# Editing a nanobody against the ligand-binding protein SH3

The target is the ligand-binding protein SH3 from Gammaproteobacteria, or possibly one domain of it.

Target sequence: MWPNTTLPVKAKVLKPYQSAYPKPISFEVGEAVSLGEMDDEYPGWIRVTTADGNTGWAPLKYLVSSGPNDAIATTQYSAQELSAEAGESVELIKQLDGWAWCLDNEGRHGWLPSALLQPI

Starting nanobody, numbered sequentially like the target: EVQLVESGGGLVRAGGSLRLSCAASLRTLTFSTFLMGWFRQDPGKEREFVAAIVWDNGITSYPDSVKGRFTISKDNARNAVYLQMNNLKPEDTAVYYCAVLGGDLLDNSPEDYWGQGTQVTVSS

Modelled complex:
């Protein structure tokens, strides 16, 4: 995490990262989702099942509880990840709980682990 | 900054009605969408979702416990939401909180804003 850094900024990818999620979940504000377990590797991320039955990880901060295992999205979200090579430059748009939402040089948006990024 | 002011709580007999109001003080609108709504909490229990409205498109959500009895509505000009509560039951007794959730009102990150709450008491 880079406290007090004004975003967006450019960053260099320190190690290669290959996305493993071919069908990322997404949701819109007001969309109902089902909740699973919290991510033990990245605190602040929770397993979500959208109405179409797809599952993935989403930020708990983008959800409000509507029942014991249910939530309503408060923020538009996509679980899309970027794949990136070491040395590649990306633009950091926002950071959340160990991950950064980035824009690559080809105009694609997606999450990258914050630990792999160094602001320039 | 966003400030939320609730009103309309009180004591009512079972089967009665109340209308809660909540006005948000917004100086600058960001134009991402956000959720505005009502939650309630009994002492010693977790906060319970009651009603929400998506600000942009007006889509509403309710849990089964209040569906058909409670109606959320909004007034864009006043930046306000209302909760019409009909056919009230003793189990509806709680502190009711107004909230603005996921608002990107100052551009960078979603933020949540909560009111101080208003007491609703439903007697048998």
């Amino acid at each position: 995490m880079w406290p007090n850094t004004t975003l967006p900024v450019k960053a260099k990818v320190l190690k290669p990262y290959q996305s493993a999620y071919p069908k990322p979940i997404s949701f819109e504000v007001g969309e109902a989702v089902s909740l699973g377990e919290m991510d033990d590797e990245y605190p602040g991320w929770i397993r979500v099942t959208t109405a179409d039955g797809n599952t993935g990880w989403a930020p708990l901060k983008y959800l409000v509880s509507s029942g014991p295992n249910d939530a309503i999205a408060t923020t538009q979200y996509s679980a899309q990840e970027l794949s990136a090579e070491a040395g590649e430059s990306v633009e950091l748009i926002k950071q959340l709980d160990g991950w950064a939402w980035c824009l690559d040089n080809e105009g694609r948006h997606g999450w990258l682990p914050s630990a792999l990024l160094q602001p320039i | 900054e966003v400030q939320l002011v609730e009103s309309g709580g009180g004591l009512v007999r079972a089967g009665g009605s109340l209308r809660l109001s909540c006005a948000a003080s917004l100086r600058t609108l960001t134009f991402s969408t956000f959720l505005m709504g009502w939650f309630r909490q009994d002492p010693g229990k977790e906060r319970e979702f009651v009603a929400a409205i998506v600000w942009d498109n007006g889509i509403t959500s309710y849990p089964d416990s209040v569906k058909g009895r409670f109606t959320i509505s909004k007034d864009n000009a006043r930046n306000a939401v209302y909760l019409q509560m009909n056919n009230l039951k003793p189990e509806d007794t709680a502190v009711y909180y107004c909230a603005v959730l996921g608002g990107d009102l100052l551009d960078n990150s979603p933020e949540d804003y909560w009111g101080q709450g208003t007491q609703v008491t439903v007697s048998s």

All structures and binding effects here are a model's predictions, presumably reasonable but not measured.

## Step 1: T33->I

What T33->I does is sharply reduce predicted binding relative to the starting design, our initial reference. Binder T33, in CDR1, rests against target V29. Isoleucine might seem a natural partner for valine, yet the variant has no reliable pose, suggesting that the extra bulk or lost hydroxyl is poorly tolerated.

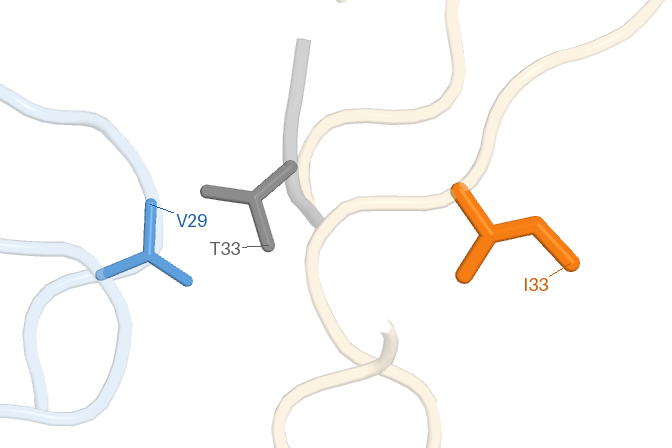
T33->I beside target V29, with the old side chain gray, the new one orange and target residues blue. Each close-up shows one of several predicted models, with close polar atoms joined by dashes; some don't hold up in repeat predictions, and the text doesn't count them.

## Step 2: L35->V + E111->D

The binder with L35->V + E111->D should bind far less avidly than the reference. Binder L35, in CDR1, packs against target I72, while E111 in CDR3 has no lasting contact. The model cannot place the variant confidently. Valine may fall short of I72, though the edits are not separated.

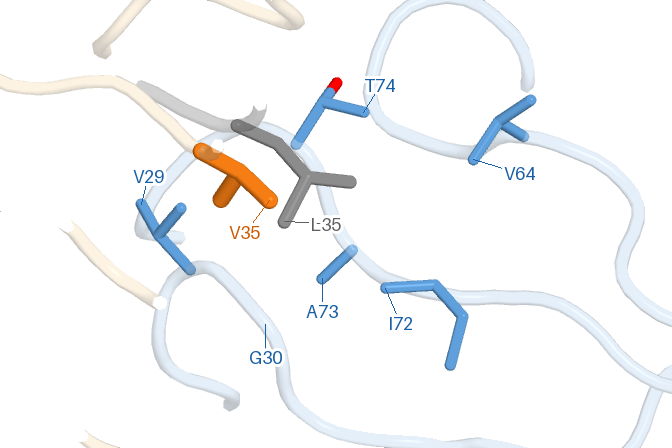
L35->V with target V29, V64, I72 and T74.

## Step 3: L35->S + S61->T

Compared with the reference, the binder carrying L35->S + S61->T shows a large predicted loss of affinity. Serine removes the hydrocarbon that meets target I72, plausibly the greater disturbance, since binder S61 in CDR2 only grazes target G30 and I72. No dependable pose remains.

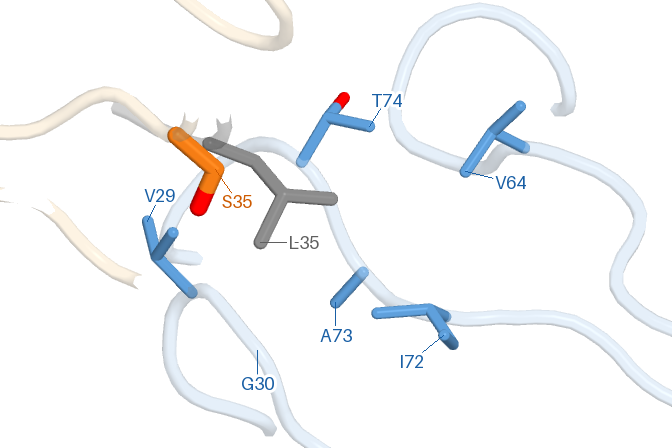
L35->S with target V29, V64, I72 and T74.

## Step 4: F34->L + S61->Y

The F34->L + S61->Y variant shows greatly reduced binding in the model. Binder F34, in CDR1, only brushes target V29, and the variant's placement is uncertain. Losing the ring could unsettle CDR1, or tyrosine could crowd target G30 and I72.

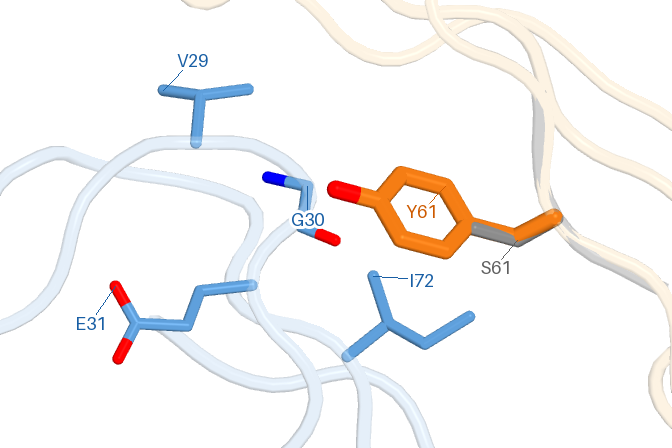
S61->Y with target V29, G30, E31 and I72.

## Step 5: L35->V + G102->T

L35->V + G102->T sharply lowers expected binding. The side chain facing target I72 is again shortened, while threonine adds a branch in CDR3 where glycine skims target T74 and T75. Either could explain why no convincing pose emerges.

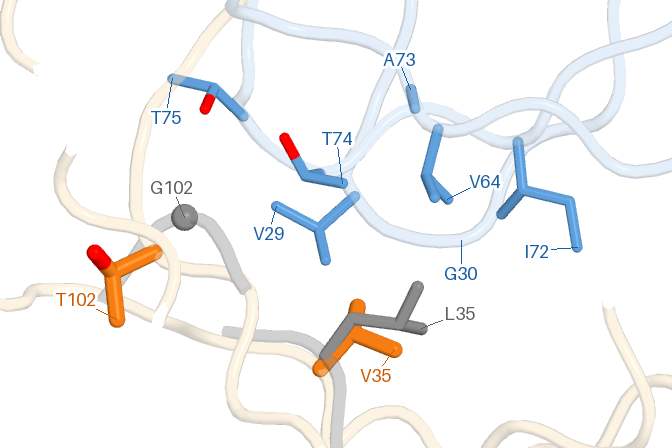
L35->V + G102->T with target I72, T74 and T75.

## Step 6: T33->I + L35->Y + S61->Y

With T33->I + L35->Y + S61->Y, the binder should hold the target much less avidly than the reference. All three edits add bulk along target V29, G30 and I72, and the pose becomes unreliable. T33->I does this alone, so we learn little about the tyrosines.

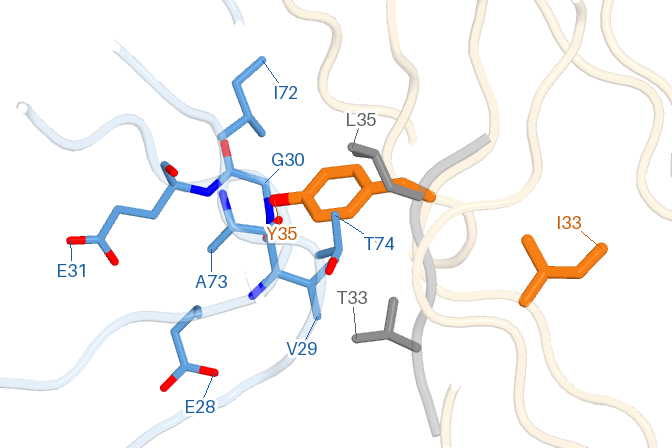
T33->I + L35->Y with target V29, G30 and I72.

## Step 7: T33->N + D104->E + D107->E

The binder carrying T33->N + D104->E + D107->E shows a predicted gain in affinity and becomes the reference, with all three edits retained. N33 lies against target V29 as threonine did, and remains small and polar. The CDR3 edits lengthen acidic side chains that have no steady target contact before or after. The contacts do not explain the gain.

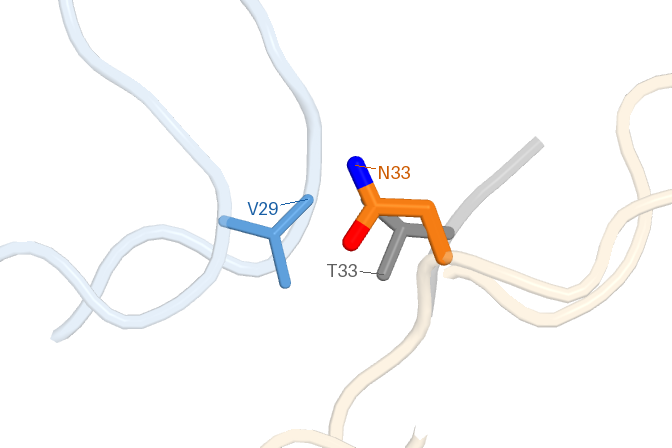
T33->N beside target V29.

## Step 8: D56->S + S61->M

The D56->S + S61->M variant shows improved computed binding and is the new reference. Where serine scarcely reached, binder M61 now packs against target G30 and I72. A flexible, unbranched, nonpolar chain plausibly fits here better than the threonine or tyrosine tried earlier. D56->S removes a CDR2 charge with no stable target contact either way, but may also contribute.

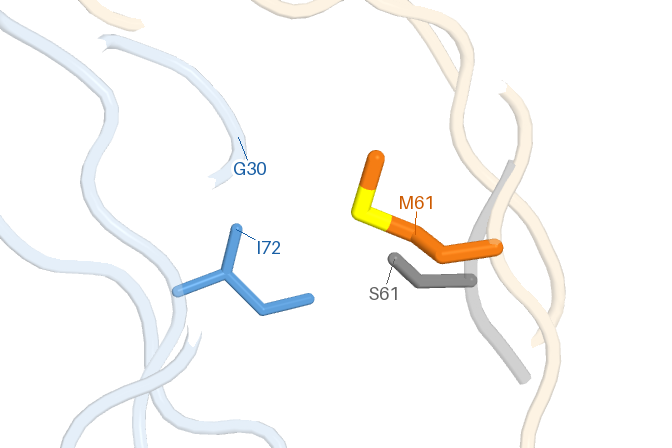
S61->M with target G30 and I72.

## Step 9: G103->A

What G103->A does is boost predicted binding, and it joins the reference. Neither glycine nor alanine at this CDR3 position makes steady contact with the target. The effect may be indirect: alanine restricts the backbone and could help hold the loop in shape.

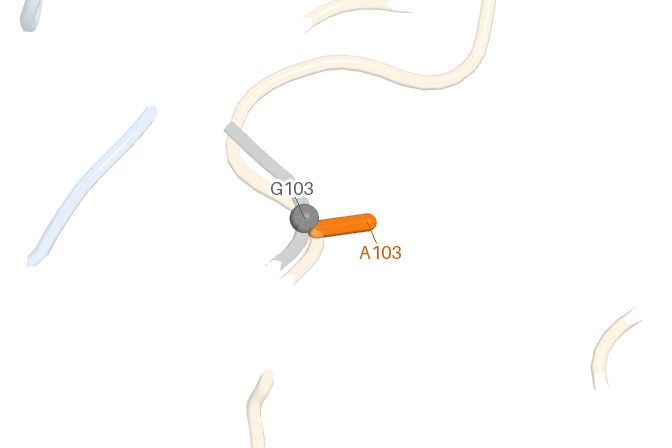
G103->A, with no target residue near enough to draw.

## Step 10: F34->M + L101->W + D112->T

The binder with F34->M + L101->W + D112->T should bind far less avidly than the reference. Binder L101, in CDR3, sits against target V64 and T74, where tryptophan may not fit. However, the ring at binder position 34 also goes, as does the charge of D112, which has no steady contact. The resulting pose is too uncertain to separate these effects.

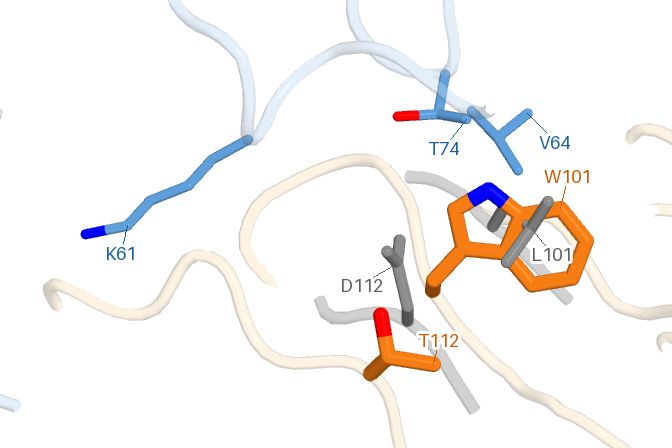
L101->W + D112->T with target K61, V64 and T74.

## Step 11: G102->S

Against the reference, G102->S brings a large predicted loss of affinity. Glycine only lightly touches target T74 and T75, yet this edit alone leaves no trustworthy pose. Probably there is no room for a side chain, or the loop needs a backbone conformation that favors glycine.

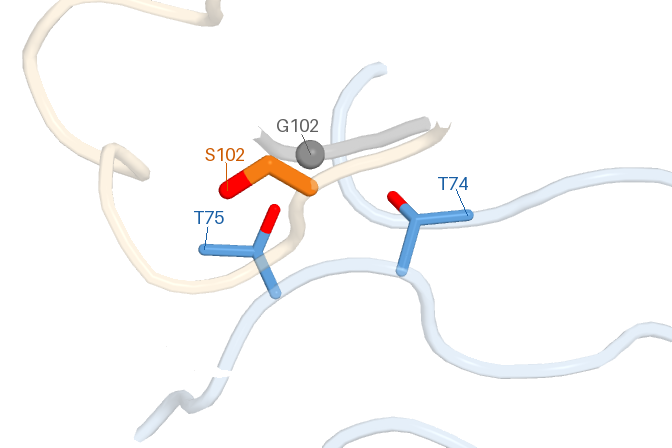
G102->S with target T74 and T75.

## Step 12: L101->N + D112->A

The L101->N + D112->A variant shows much weaker modelled binding, with no well-defined pose. Asparagine is close to leucine in size but puts a polar amide against target V64. Together with step 10, this suggests a need for both leucine's shape and its hydrophobicity, although both variants also lose binder D112.

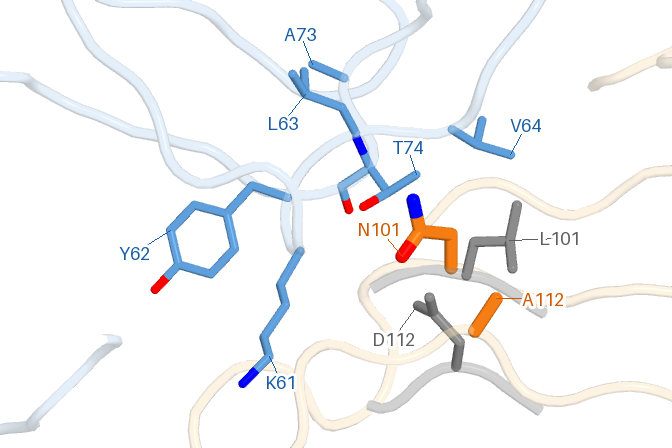
L101->N + D112->A with target K61, Y62, V64 and T74.

## Step 13: L35->A + G102->A + N108->E

L35->A + G102->A + N108->E cuts predicted binding severely. It trims the side chain meeting target I72, replaces the sensitive glycine, and charges a CDR3 position that, in the reference, packs against target I93 and K94. Any of these could account for the uncertain placement.

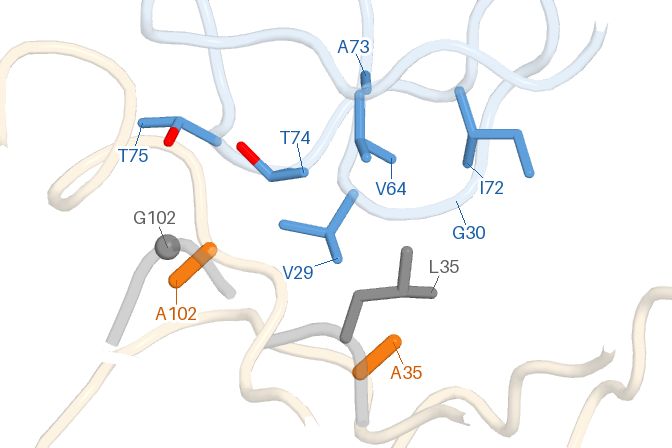
L35->A + G102->A with target I72, T74 and T75.

## Step 14: N108->Q + D112->K

The binder with N108->Q + D112->K should bind less avidly than the reference. Binder Q108 meets target L7 in place of I93 and K94, and K112 gains a hydrogen bond to the backbone of target L63. Binder L35 also picks up target V29 and T74. The binder appears to shift, and the new contacts seemingly do not repay what is lost.

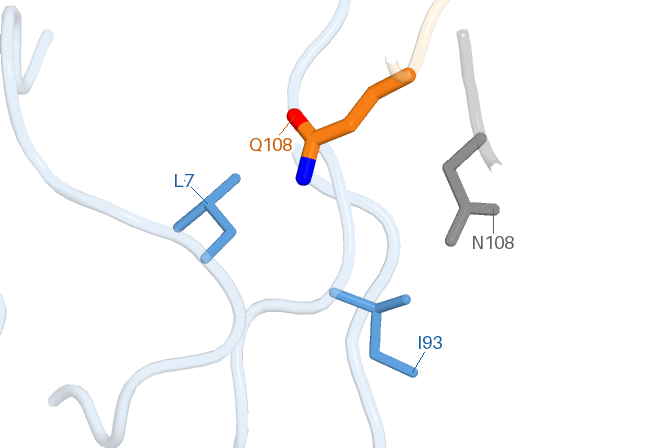
N108->Q with target L7 and I93.

## Step 15: N33->Y

Relative to the reference, the binder carrying N33->Y shows a steep drop in predicted affinity. Asparagine packs against target V29, whereas the larger tyrosine only glances off it. As with isoleucine, a bulkier, more hydrophobic residue seems ill suited here.

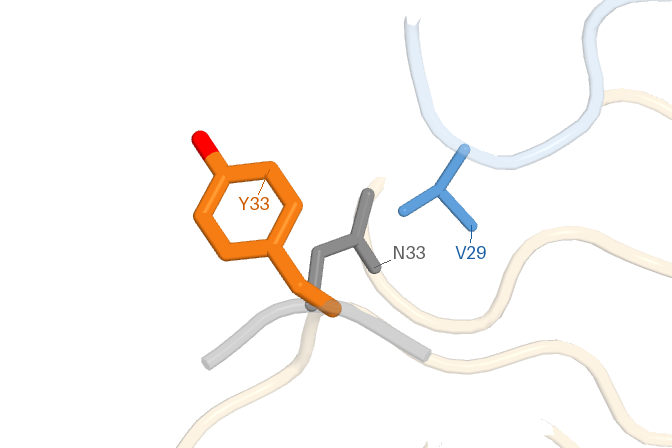
N33->Y beside target V29.

## Step 16: F34->Y + L106->I

The F34->Y + L106->I variant shows improved predicted binding and becomes the reference. Binder Y34 brushes target V29 just as phenylalanine did, and position 106 in CDR3 has no lasting contact before or after. The contacts leave the gain unexplained. Tyrosine does keep the ring that leucine and methionine lacked, which may support CDR1.

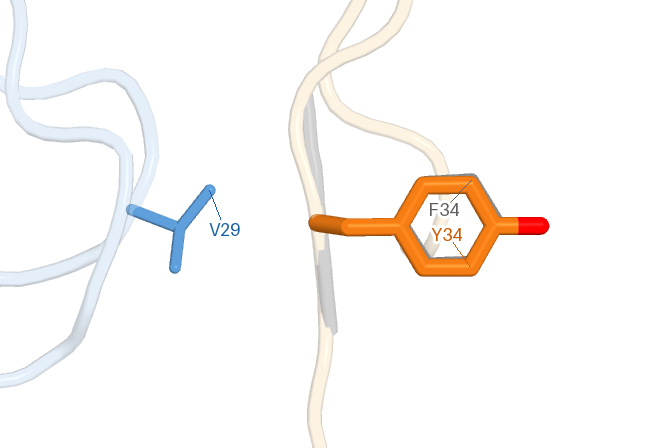
F34->Y beside target V29.

## Step 17: G102->N + N108->D

What G102->N + N108->D does is greatly reduce expected binding, leaving the pose unresolved. Aspartate might be thought to complement target K94, but it replaces a neutral residue that also lies against target I93. Replacing the glycine beside target T74 and T75 may suffice to explain the loss.

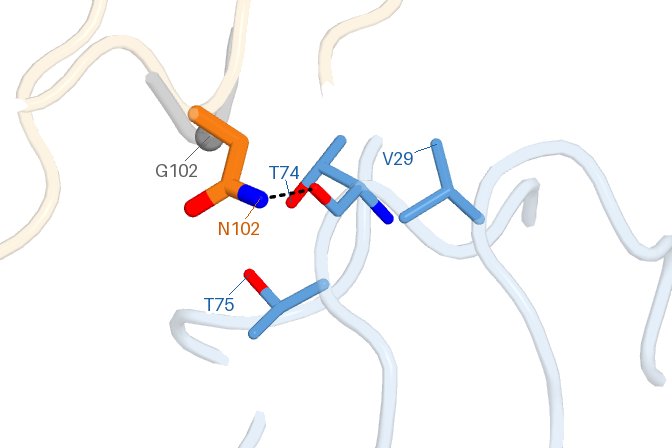
G102->N with target V29, T74 and T75.

## Step 18: V54->K + L101->Y

With V54->K + L101->Y, the binder should bind far less avidly than the reference. Lysine puts a charge where binder V54, in CDR2, packs against target V29, and tyrosine puts a broad ring against target V64 and T74. Either might disrupt the nonpolar fit, and the model finds no secure pose.

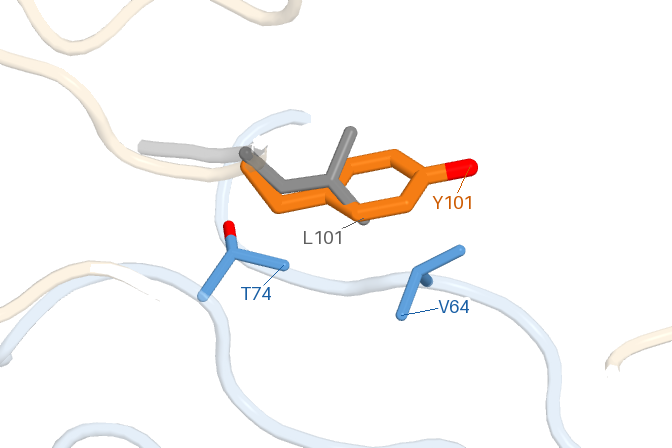
L101->Y with target V64 and T74.

## The resulting design

The best design is the reference from step 16, carrying T33->N + F34->Y + D56->S + S61->M + G103->A + D104->E + L106->I + D107->E. It has a confidently modelled interface and is predicted to bind far better than the start.

Final sequence: EVQLVESGGGLVRAGGSLRLSCAASLRTLTFSNYLMGWFRQDPGKEREFVAAIVWSNGITMYPDSVKGRFTISKDNARNAVYLQMNNLKPEDTAVYYCAVLGAELIENSPEDYWGQGTQVTVSS

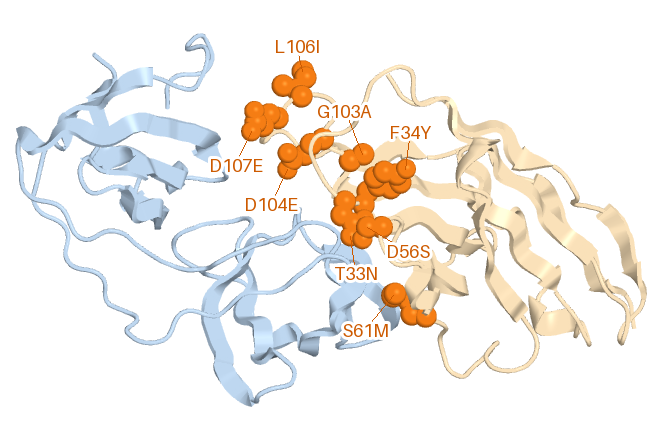
The final complex, with the target pale blue, the binder pale orange and the changed side chains as orange spheres.

## What this target wants

The predictions favor close, largely nonpolar packing on the target's strand residues V64 and I72 and loop residue V29. On the binder, L35 meets target I72, L101 meets target V64 and T74, and V54 meets target V29. Every variant replacing one of these fares far worse, though always with other edits present. A flexible M61 adds packing on target G30 and I72. The binder's framework residues F39 and F49 cover target V64, S66 and I72, and its P110 covers target Y62 and T75; these three are never varied.

Elsewhere on the binder, the model prefers a small polar residue at 33, glycine at 102 and alanine over glycine at 103. Less firmly, it favors an aromatic ring at 34, aspartate at 112, and asparagine at 108 against target I93 and K94. The clearest things to avoid are a bulky residue at 33 and a side chain at 102, followed by smaller, polar or aromatic replacements for L35 and L101.